# A minibinder on a Marinobacterium 2OG-Fe(II) oxygenase

The starting design is a 64-residue helical minibinder that lies across strands and loops of its target, a 2OG-Fe(II) oxygenase superfamily protein from an unclassified Marinobacterium. Every structure and binding outcome here is a computational prediction, and none comes from an assay.

Target: MSSRINVELIEDFLSSSEADELLMELTNTLEWRQESITLYGKSHPIPRLQCFVASKGVSYRYSNLTMEGSGFPSILESIKDKIESTANHTFNAVLCNLYRDGHDSMGWHSDNEPELGEQPVIASLSLGSSRTFRFRDLKSRKETVDFELSHGSLLIMNAGVQESWEHSVPKRLRVKQPRINLTFRLIDPAR

Starting binder: QDLDALYEKIFKQVMEEVGLEEDVTAETIREITARKFADIKGPSAGDAKEIIFEVVLEYWRERR

In silico complex, binder last:
């Protein structure tokens, strides 16, 4: 196998002015919350804020929290349509992540929840500060491949990626400004 | 609640296995933690894995 991940990075998916407007709108209008994981009665906040947006009837489980979709605000509906056209895939949910600065992070995982089905396609729109998006082969854990996900860029993780790779957003303490990531997915409510 | 219980079970398993190791390092704890999460899916697992690693490491450093 070539050592390449089945991803597409579109660095100028949004213009700077489009990305600026979206960053400001989402920062100010989404209901950002810092979720926690509880171990033996102690609450451990995760190192970022989250917001879940999805079509009505769609739900998502993060830790012990079930988040219910109440529909897409029009600004996110417009972006979803553009992303669907570019990726040639349908999405009905987006997990939004706000990294307040470089102390915020996301540990190694795959987007492989059962409700996403087999070989899901995931589209990730980035706004604000550039952050390293790191892939690691799931089995060997030795090879890493880094992408810098900049303001207004779209990363499409095509079929097979979530089965072969983990990804993470490492801390970058010199980064002082926020990043919003919109990770679009198709959730099957029947699953 | 179900995932809290699962993560607590995994945390206990990591602590027990670390307690059996002859030479414990941060890398040892990370390897054990990663193995216990091998079949655990989704983004919250990524967060839980890092949190459990940090808590176990702190426990081990303080008890040496």
């Amino acid at each position: 196998m070539s050592s390449r991940i089945n991803v597409e990075l579109i660095e100028d998916f949004l213009s700077s002015s489009e990305a600026d407007e979206l960053l400001m709108e989402l920062t100010n209008t989404l209901e950002w919350r810092q979720e926690s994981i509880t171990l033996y009665g102690k609450s451990h906040p995760i190192p970022r804020l989250q917001c879940f947006v999805a079509s009505k009837g769609v739900s998502y489980r993060y830790s012990n929290l079930t988040m219910e979709g109440s529909g897409f605000p029009s600004i996110l509906e417009s972006i979803k349509d553009k992303i669907e056209s570019t990726a040639n895939h349908t999405f009905n949910a987006v997990l939004c992540n706000l990294y307040r600065d470089g102390h915020d992070s996301m540990g190694w995982h795959s987007d492989n929840e059962p409700e996403l089905g087999e070989q899901p396609v995931i589209a990730s729109l980035s706004l604000g500060s550039s952050r390293t998006f790191r892939f690691r082969d799931l089995k060997s854990r030795k090879e890493t491949v880094d992408f810098e996900l900049s303001h207004g860029s779209l990363l499409i993780m095509n079929a097979g990626v979530q089965e072969s790779w983990e990804h993470s957003v490492p801390k970058r303490l010199r980064v002082k400004q926020p990043r919003i990531n919109l990770t679009f997915r198709l959730i099957d409510p029947a699953r | 609640q179900d995932l809290d219980a699962l993560y607590e079970k995994i945390f206990k398993q990591v602590m027990e296995e670390v307690g059996l190791e002859e030479d414990v390092t941060a890398e040892t704890i990370r390897e054990i933690t990663a193995r216990k999460f091998a079949d655990i899916k989704g983004p919250s697992a990524g967060d839980a894995k890092e949190i459990i690693f940090e808590v176990v490491l702190e426990y081990w450093r303080e008890r040496r």

The binder's first helix runs past the target's Leu39, Tyr40, Ser63 and Asn64, and the loop before its third helix meets target His109, Asn112 and Glu113. The third helix rests against target Ile37, His44 and Ile46, with binder Asp47 forming a salt bridge to Arg48 and a hydrogen bond to Tyr62. Each round edits the parent, the best binder so far, and is compared with it.

## The first and third helices

Round 1 makes D2L and D47Y. Binder Asp2 only grazes target Arg61 and Asn64, while Asp47 bonds to Arg48 and Tyr62 and leans on Ile46. Computed binding goes down sharply, and the variant cannot be placed reliably. Tyrosine cannot form the salt bridge, which makes D47Y the likelier cause, though the edits are not separated.

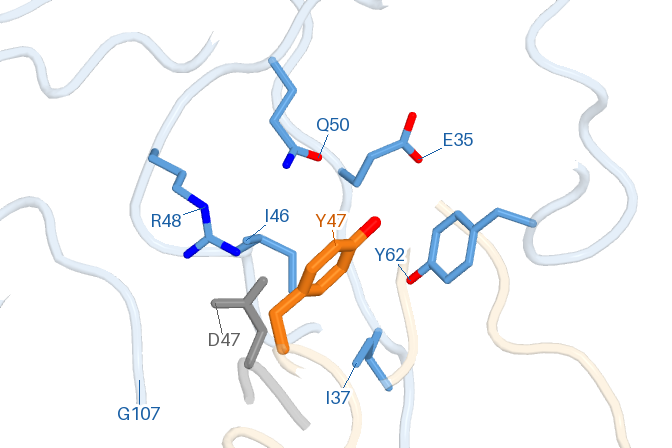
D47Y near target Ile46, Arg48 and Tyr62, with the old side chain gray, the new one orange and target residues blue. Throughout, dashed lines are the polar contacts of just the one model drawn; the text counts only contacts that most of the models share.

Round 2 brings K41M, S44K, A48E and I51M. Binder Lys41 lies against target Asn112, Ser44 against Tyr62 and Ser63, and Ile51 against Ile37 and His44, while Ala48 brushes Ile37. The variant comes out far behind in the prediction. The binder shifts, Met41 finds no lasting partner, and Lys44 meets target Glu113 instead. Met51 keeps its neighbors and adds Ile46 and Pro47, so the trouble may lie more in the longer side chains at 44 and 48.

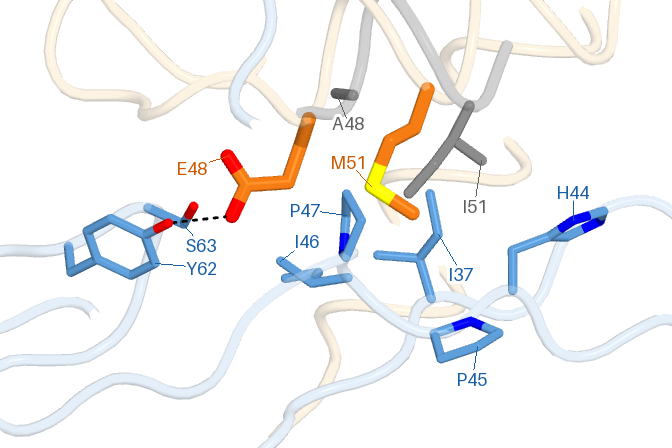
I51M and A48E with target Ile37, His44, Ile46 and Ser63.

Round 3 applies D2P, L3V, E8P and F11P. Binder Asp2 is peripheral, but Leu3 touches target Ser63 and bonds to Asn64 through its backbone. Glu8 contacts Leu39 and hydrogen-bonds with Tyr40, which Phe11 also touches. This is expected to be a much weaker binder. The pose moves and none of the new residues keeps a stable contact. Proline lacks the amide hydrogen a helix needs, so those at 8 and 11 probably distort it.

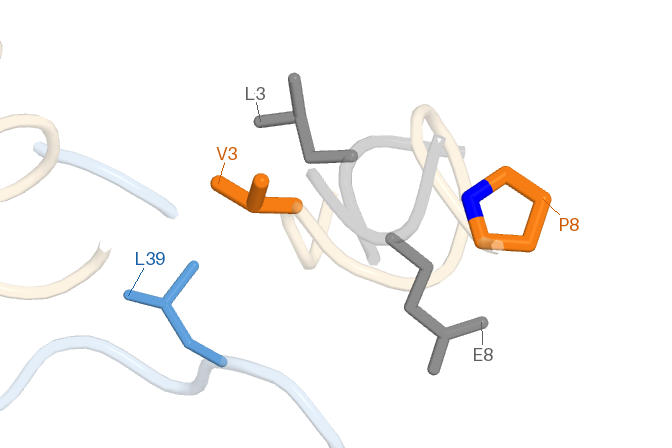
E8P and L3V near target Leu39, with the old binder laid onto the new pose.

Round 4 tries Q1V, A34I, G46S and E50Y, at binder positions that only skim the target: Gln1 at Arg61, Ala34 at Arg141, Gly46 along Gly107 to His109, and Glu50 at Gly107. Computed binding is about unchanged, and the parent stays. Ser46 meets target His109, and Tyr50 reaches Pro47 and bonds to Lys171. The loss of binder Lys49's hydrogen bond to the Trp108 backbone may offset these gains.

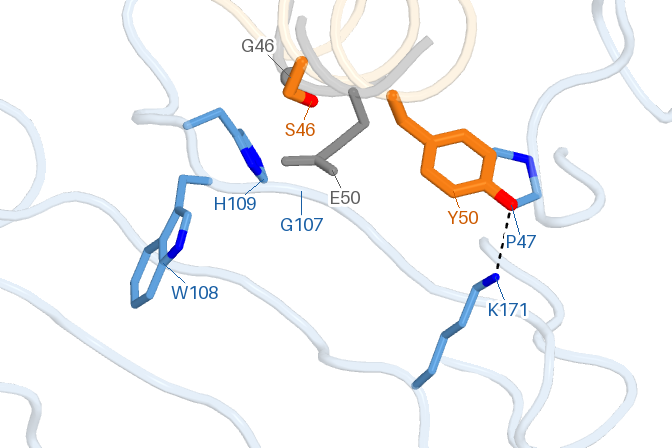
G46S and E50Y with target Pro47, His109 and Lys171.

## The Tyr40 contact and the binder's loop

Round 5 pairs E8M with G42A. Binder Glu8 sits against target Leu39 and Tyr40, hydrogen-bonding with the latter, and the Gly42 backbone bonds to Asn112. The pair is predicted to be tolerated, without gain, and is not kept. Met8 retains the packing but not the hydrogen bonds, and Ala42 loses Asn112. These particular bonds appear dispensable.

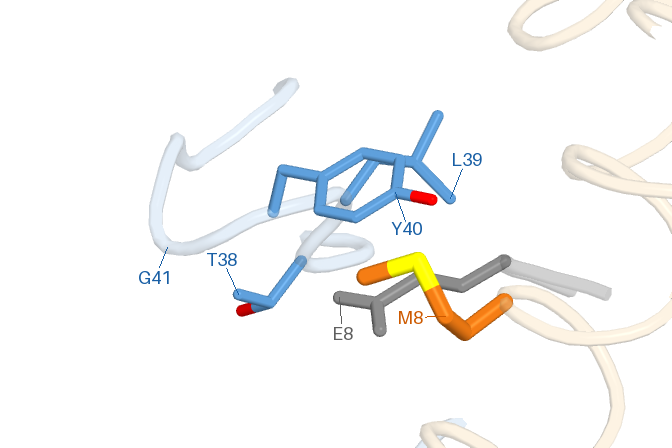
E8M beside target Leu39 and Tyr40.

Round 6 makes E8D and P43Q, replacing the same glutamate and a binder proline that rests on target His109 and Glu113. This variant comes out ahead in the prediction and becomes the parent. Asp8 keeps the Tyr40 interactions but gives up Leu39. Gln43 hydrogen-bonds to target Arg48 and Gln50, lies against Met106 and His109, and bonds to Glu113 through its backbone. A flexible amide can serve polar neighbors that proline cannot, so P43Q plausibly supplies the gain, although it is not tested alone.

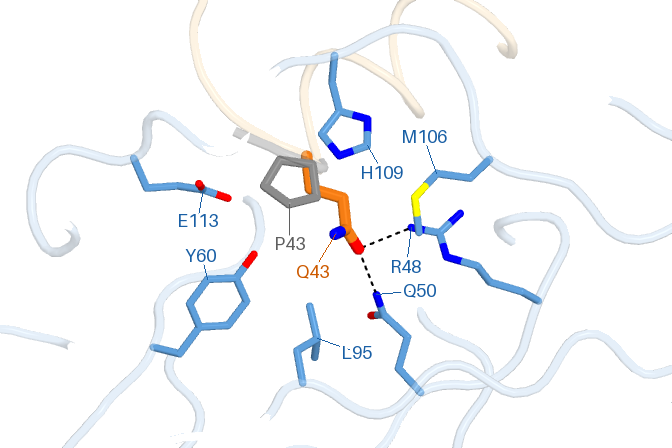
P43Q among target Arg48, Gln50, Met106, His109 and Glu113.

Round 7 combines A34H, A38E, G42S and E50D. Both binder alanines just reach target Arg141, Gly42 has its backbone bond to Asn112, and Glu50 has no regular partner in this parent. Computed binding goes up, and all four edits are carried forward. His34 lies on target Trp108 and bonds to Arg136, and Glu38 forms a salt bridge with Arg141, while Ser42 and Asp50 make only glancing contact. Binder Gln43 trades its Arg48 and Gln50 bonds for one to Tyr60. Engaging the arginine patch is a reasonable explanation, but the credit belongs to the set.

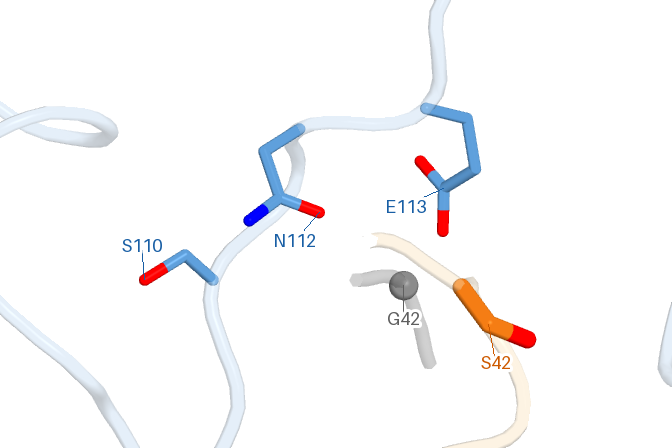
G42S beside target Ser110, Asn112 and Glu113.

## Around the target's Ser63, Asn64 and Tyr60

Round 8 introduces D4E and V24I. Binder Asp4 hydrogen-bonds to target Asn64, and Val24 is off the interface. The calculation finds little difference, so the parent stands. Glu4 touches target Thr38 instead, and Ile24 still makes no contact. The Asn64 bond from position 4 seems optional.

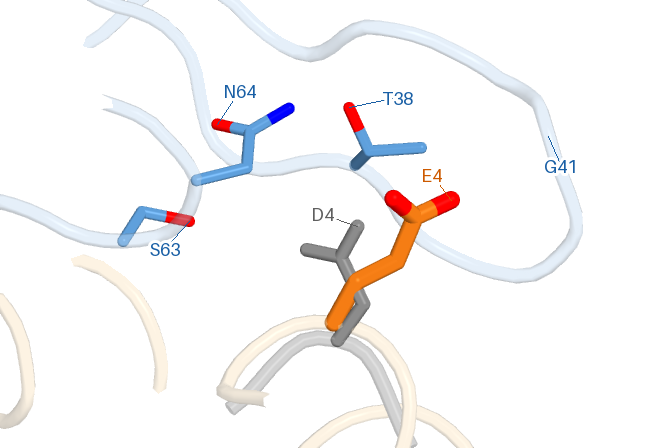
D4E with target Thr38, Ser63 and Asn64.

Round 9 tests L3V and A48V. Binder Leu3 holds target Ser63 and Asn64, and Ala48 is lightly in touch with Ile37. The pair is strongly disfavored by the calculation. Val3 touches Asn64 but loses Ser63 and the backbone bond. Val48 presses on Ile37, and neighboring binder Asp47 loses its bond to Tyr62. Either lost reach at 3 or added bulk at 48 could be responsible, and valine is also a poor helix former.

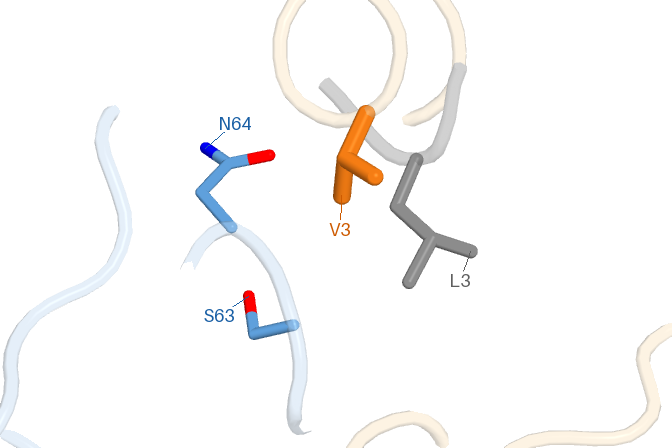
L3V beside target Ser63 and Asn64.

Round 10 makes L3Y, F11Y, K12Y and Q43D. Binder Leu3 has the same partners, Phe11 rests on target Tyr40, and Lys12 brushes it. Gln43 bonds to Tyr60 and Glu113 and nestles against Tyr62 and Leu95. The variant comes out level in the prediction and is not adopted. The tyrosines preserve the old contacts, with Tyr3 adding target Arg61. Asp43 gains a salt bridge to Arg185 but sits close to the acidic Asp111 and Glu113, so attraction and repulsion may cancel.

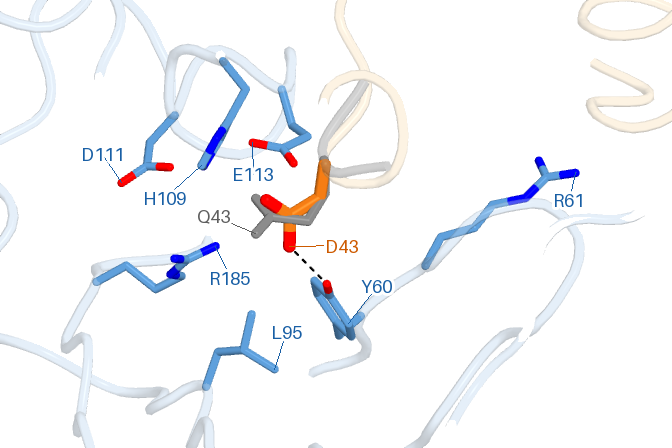
Q43D among target Tyr60, Asp111, Glu113 and Arg185.

## The target's arginines

Round 11 applies S42E and D47S. Binder Ser42 skims target Asn112 and Glu113, and Asp47 still ties Arg48 to Tyr62. The change is predicted to be very damaging. Glu42 remains marginal, while Ser47 keeps Ile46 and a hydrogen bond to Arg48 but loses the salt bridge and Tyr62. Binder His34 and Glu38 also lose their bonds to the arginine patch. The missing carboxylate at 47 is the probable cause, though a new acid near Glu113 could contribute.

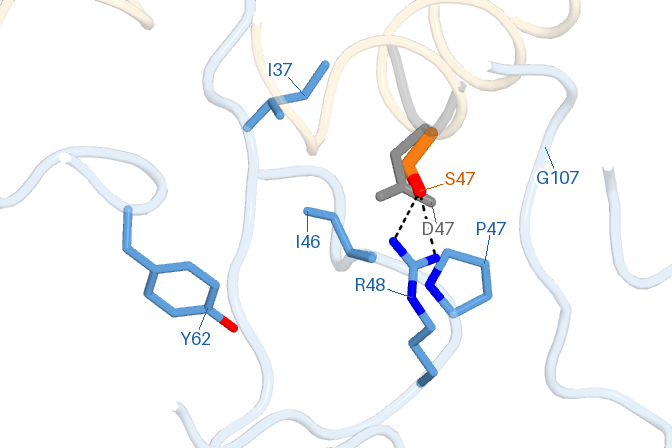
D47S with target Ile46, Arg48 and Tyr62.

Round 12 joins D4E to H34D. Binder Asp4 bonds to target Asn64, and His34 engages Trp108 and Arg136. Computed binding holds roughly steady, leaving the parent in place. This time Glu4 keeps Asn64 while touching Thr38. Asp34 gives up Trp108 for a salt bridge to Arg136 and contact with Arg141, apparently an even trade.

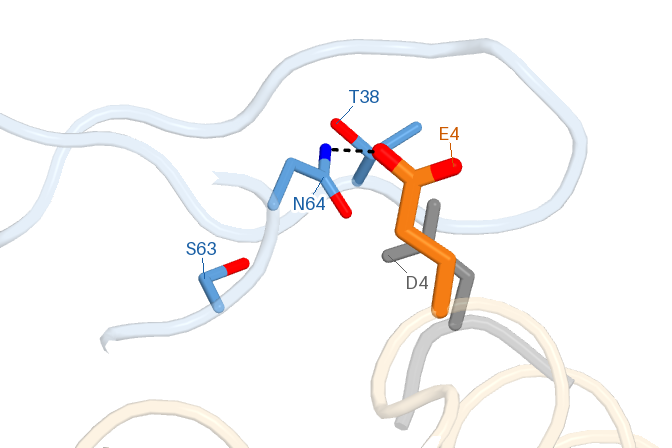
D4E near target Thr38, Ser63 and Asn64.

## Packing along the helices

Round 13 brings L3D, D8E, R35Q and A45L. Binder Leu3 and Asp8 hold the first helix at target Ser63, Asn64 and Tyr40, Arg35 grazes Arg141, and Ala45 has no settled contact. Computed binding falls steeply, with no trustworthy pose to inspect. Glu8 served in the starting design, so suspicion falls more on the short, charged residue at 3 or the extra bulk at 45.

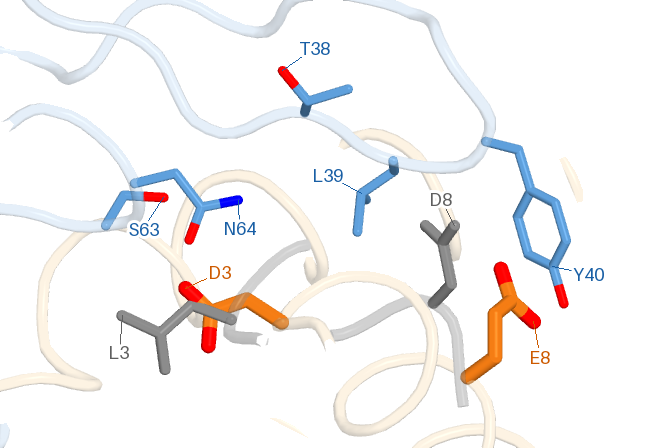
D8E and L3D near target Tyr40, Ser63 and Asn64, with the variant laid onto the parent's pose.

Round 14 tries D2M, Y7F, F11M and D50N. Binder Tyr7 lies against target Ile37 and Phe11 against Tyr40, while Asp2 skims Asn64, and Asp50 skims Met106 and Gly107. The calculation heavily disfavors this set. Met2 and Met11 make no lasting contact, and Asn50 stays marginal. Phe7 moves to target Leu39 and Tyr40, binder Asp4 also meets Tyr40, and Leu3 lets go of Ser63 and Asn64. The first helix seems to slip along the target, perhaps for want of a ring at 11.

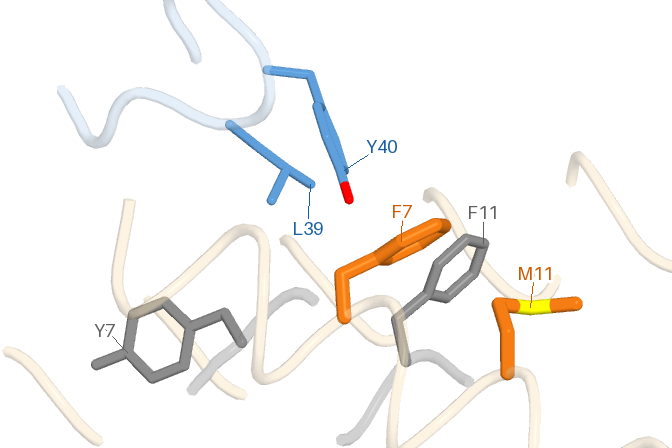
Y7F and F11M by target Leu39 and Tyr40, with the old binder laid onto the new pose.

Round 15 makes L3F, I40Y, D50E and I51M. Binder Leu3 sits at target Ser63 and Asn64, and Ile51 at Ile37 and His44. Ile40 just reaches Asn112, as Asp50 does Met106 and Gly107. The result is expected to be a far weaker binder, and its placement is too uncertain for contacts to explain why. Tyr3 and Glu50 have both been accommodated before, which points tentatively to I40Y or I51M.

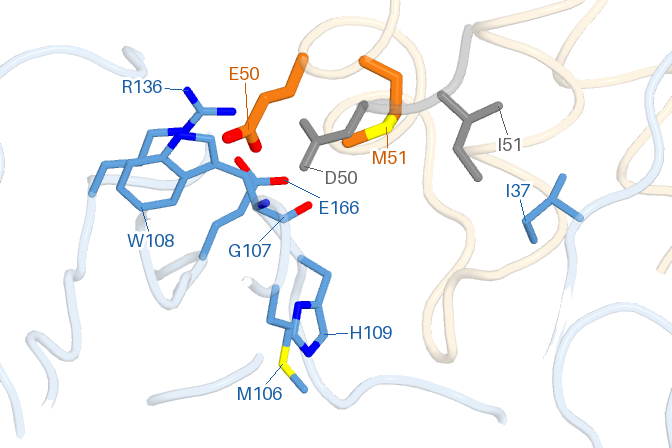
I51M and D50E near target Ile37, Met106 and Gly107, with the variant laid onto the parent's pose.

Round 16 pairs H34E with D47W. Binder His34 engages target Trp108 and Arg136, and Asp47 contacts Ile46, Arg48 and Tyr62. The pair finishes far behind in the prediction. Glu34 forms a salt bridge to Arg136 but approaches the like-charged Glu166. Trp47 lies on target Glu35 and Ile46, with no bond to Arg48 or Tyr62. Since an acid at 34 was tolerated in round 12, losing Asp47 is the stronger suspect.

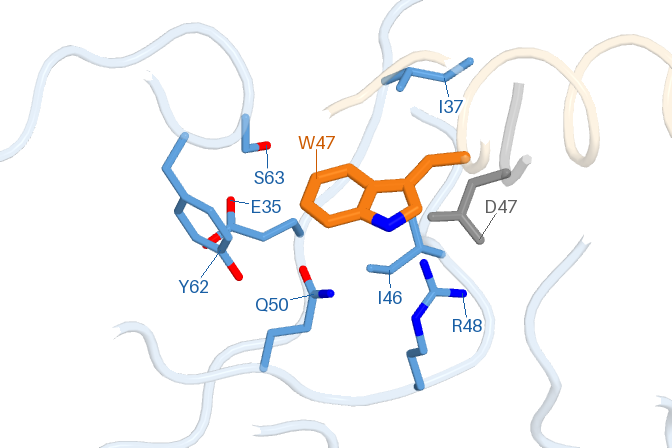
D47W among target Glu35, Ile46, Arg48 and Tyr62.

Round 17 applies I51Y and V55S. Binder Ile51 rests against target Ile37 and His44, and Val55 brushes His44. Computed binding goes down. Tyr51 keeps His44 but loses Ile37, Ser55 makes no stable contact, and binder Glu38 loses its salt bridge. This largely nonpolar patch probably suits compact aliphatic side chains better than hydroxyl-bearing ones.

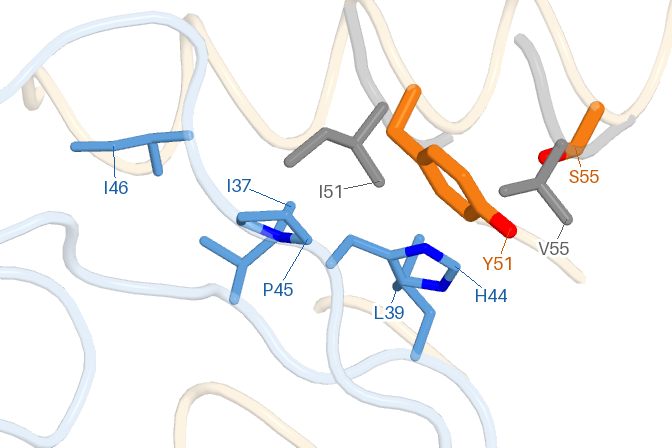
I51Y and V55S with target Ile37, Leu39 and His44.

## What the target wants

The best design is the one from round 7. It carries E8D, A34H, A38E, G42S, P43Q and E50D, and comes out ahead of the start with a confidently predicted interface.

Final binder: QDLDALYDKIFKQVMEEVGLEEDVTAETIREITHRKFEDIKSQSAGDAKDIIFEVVLEYWRERR

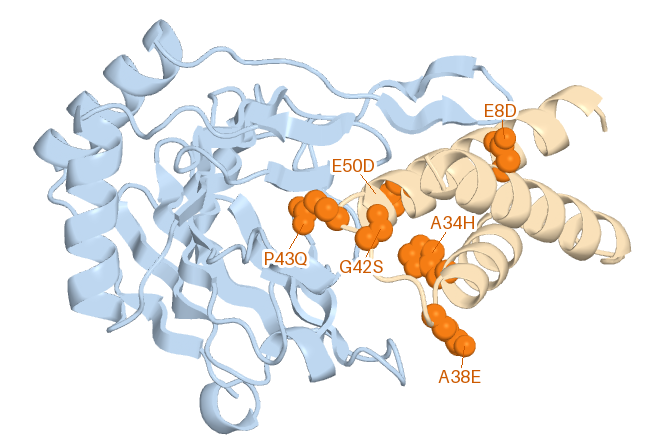
The final complex, with the target pale blue, the binder pale orange and the side chains that differ from the start as orange spheres.

The predictions favor aspartate at binder position 47, paired with target Arg48 and Tyr62. Every variant replacing it falls far behind, although each carries a second edit. They also favor a polar residue at 43, glutamine or aspartate, reaching target Tyr60, and they support histidine or aspartate at 34 and glutamate at 38 facing Arg136 and Arg141.

On the first helix, the calculation prefers leucine or tyrosine at 3 against target Ser63, and an aromatic ring at 11 against Tyr40. Keeping Tyr7 and Asp8 is consistent with it, though positions 4 and 8 allow some latitude. On the third helix, it favors small residues at 44 and 48 and isoleucine at 51, against target Ile37 and His44.

The changes to avoid, judging from these combined edits, are proline within the first helix, valine or aspartate at 3, added bulk at 44 or 48, and loss of the charge at 47. Extra contacts at the rim do not by themselves raise predicted binding, and a new acid needs checking against the target's own carboxylates as well as its arginines.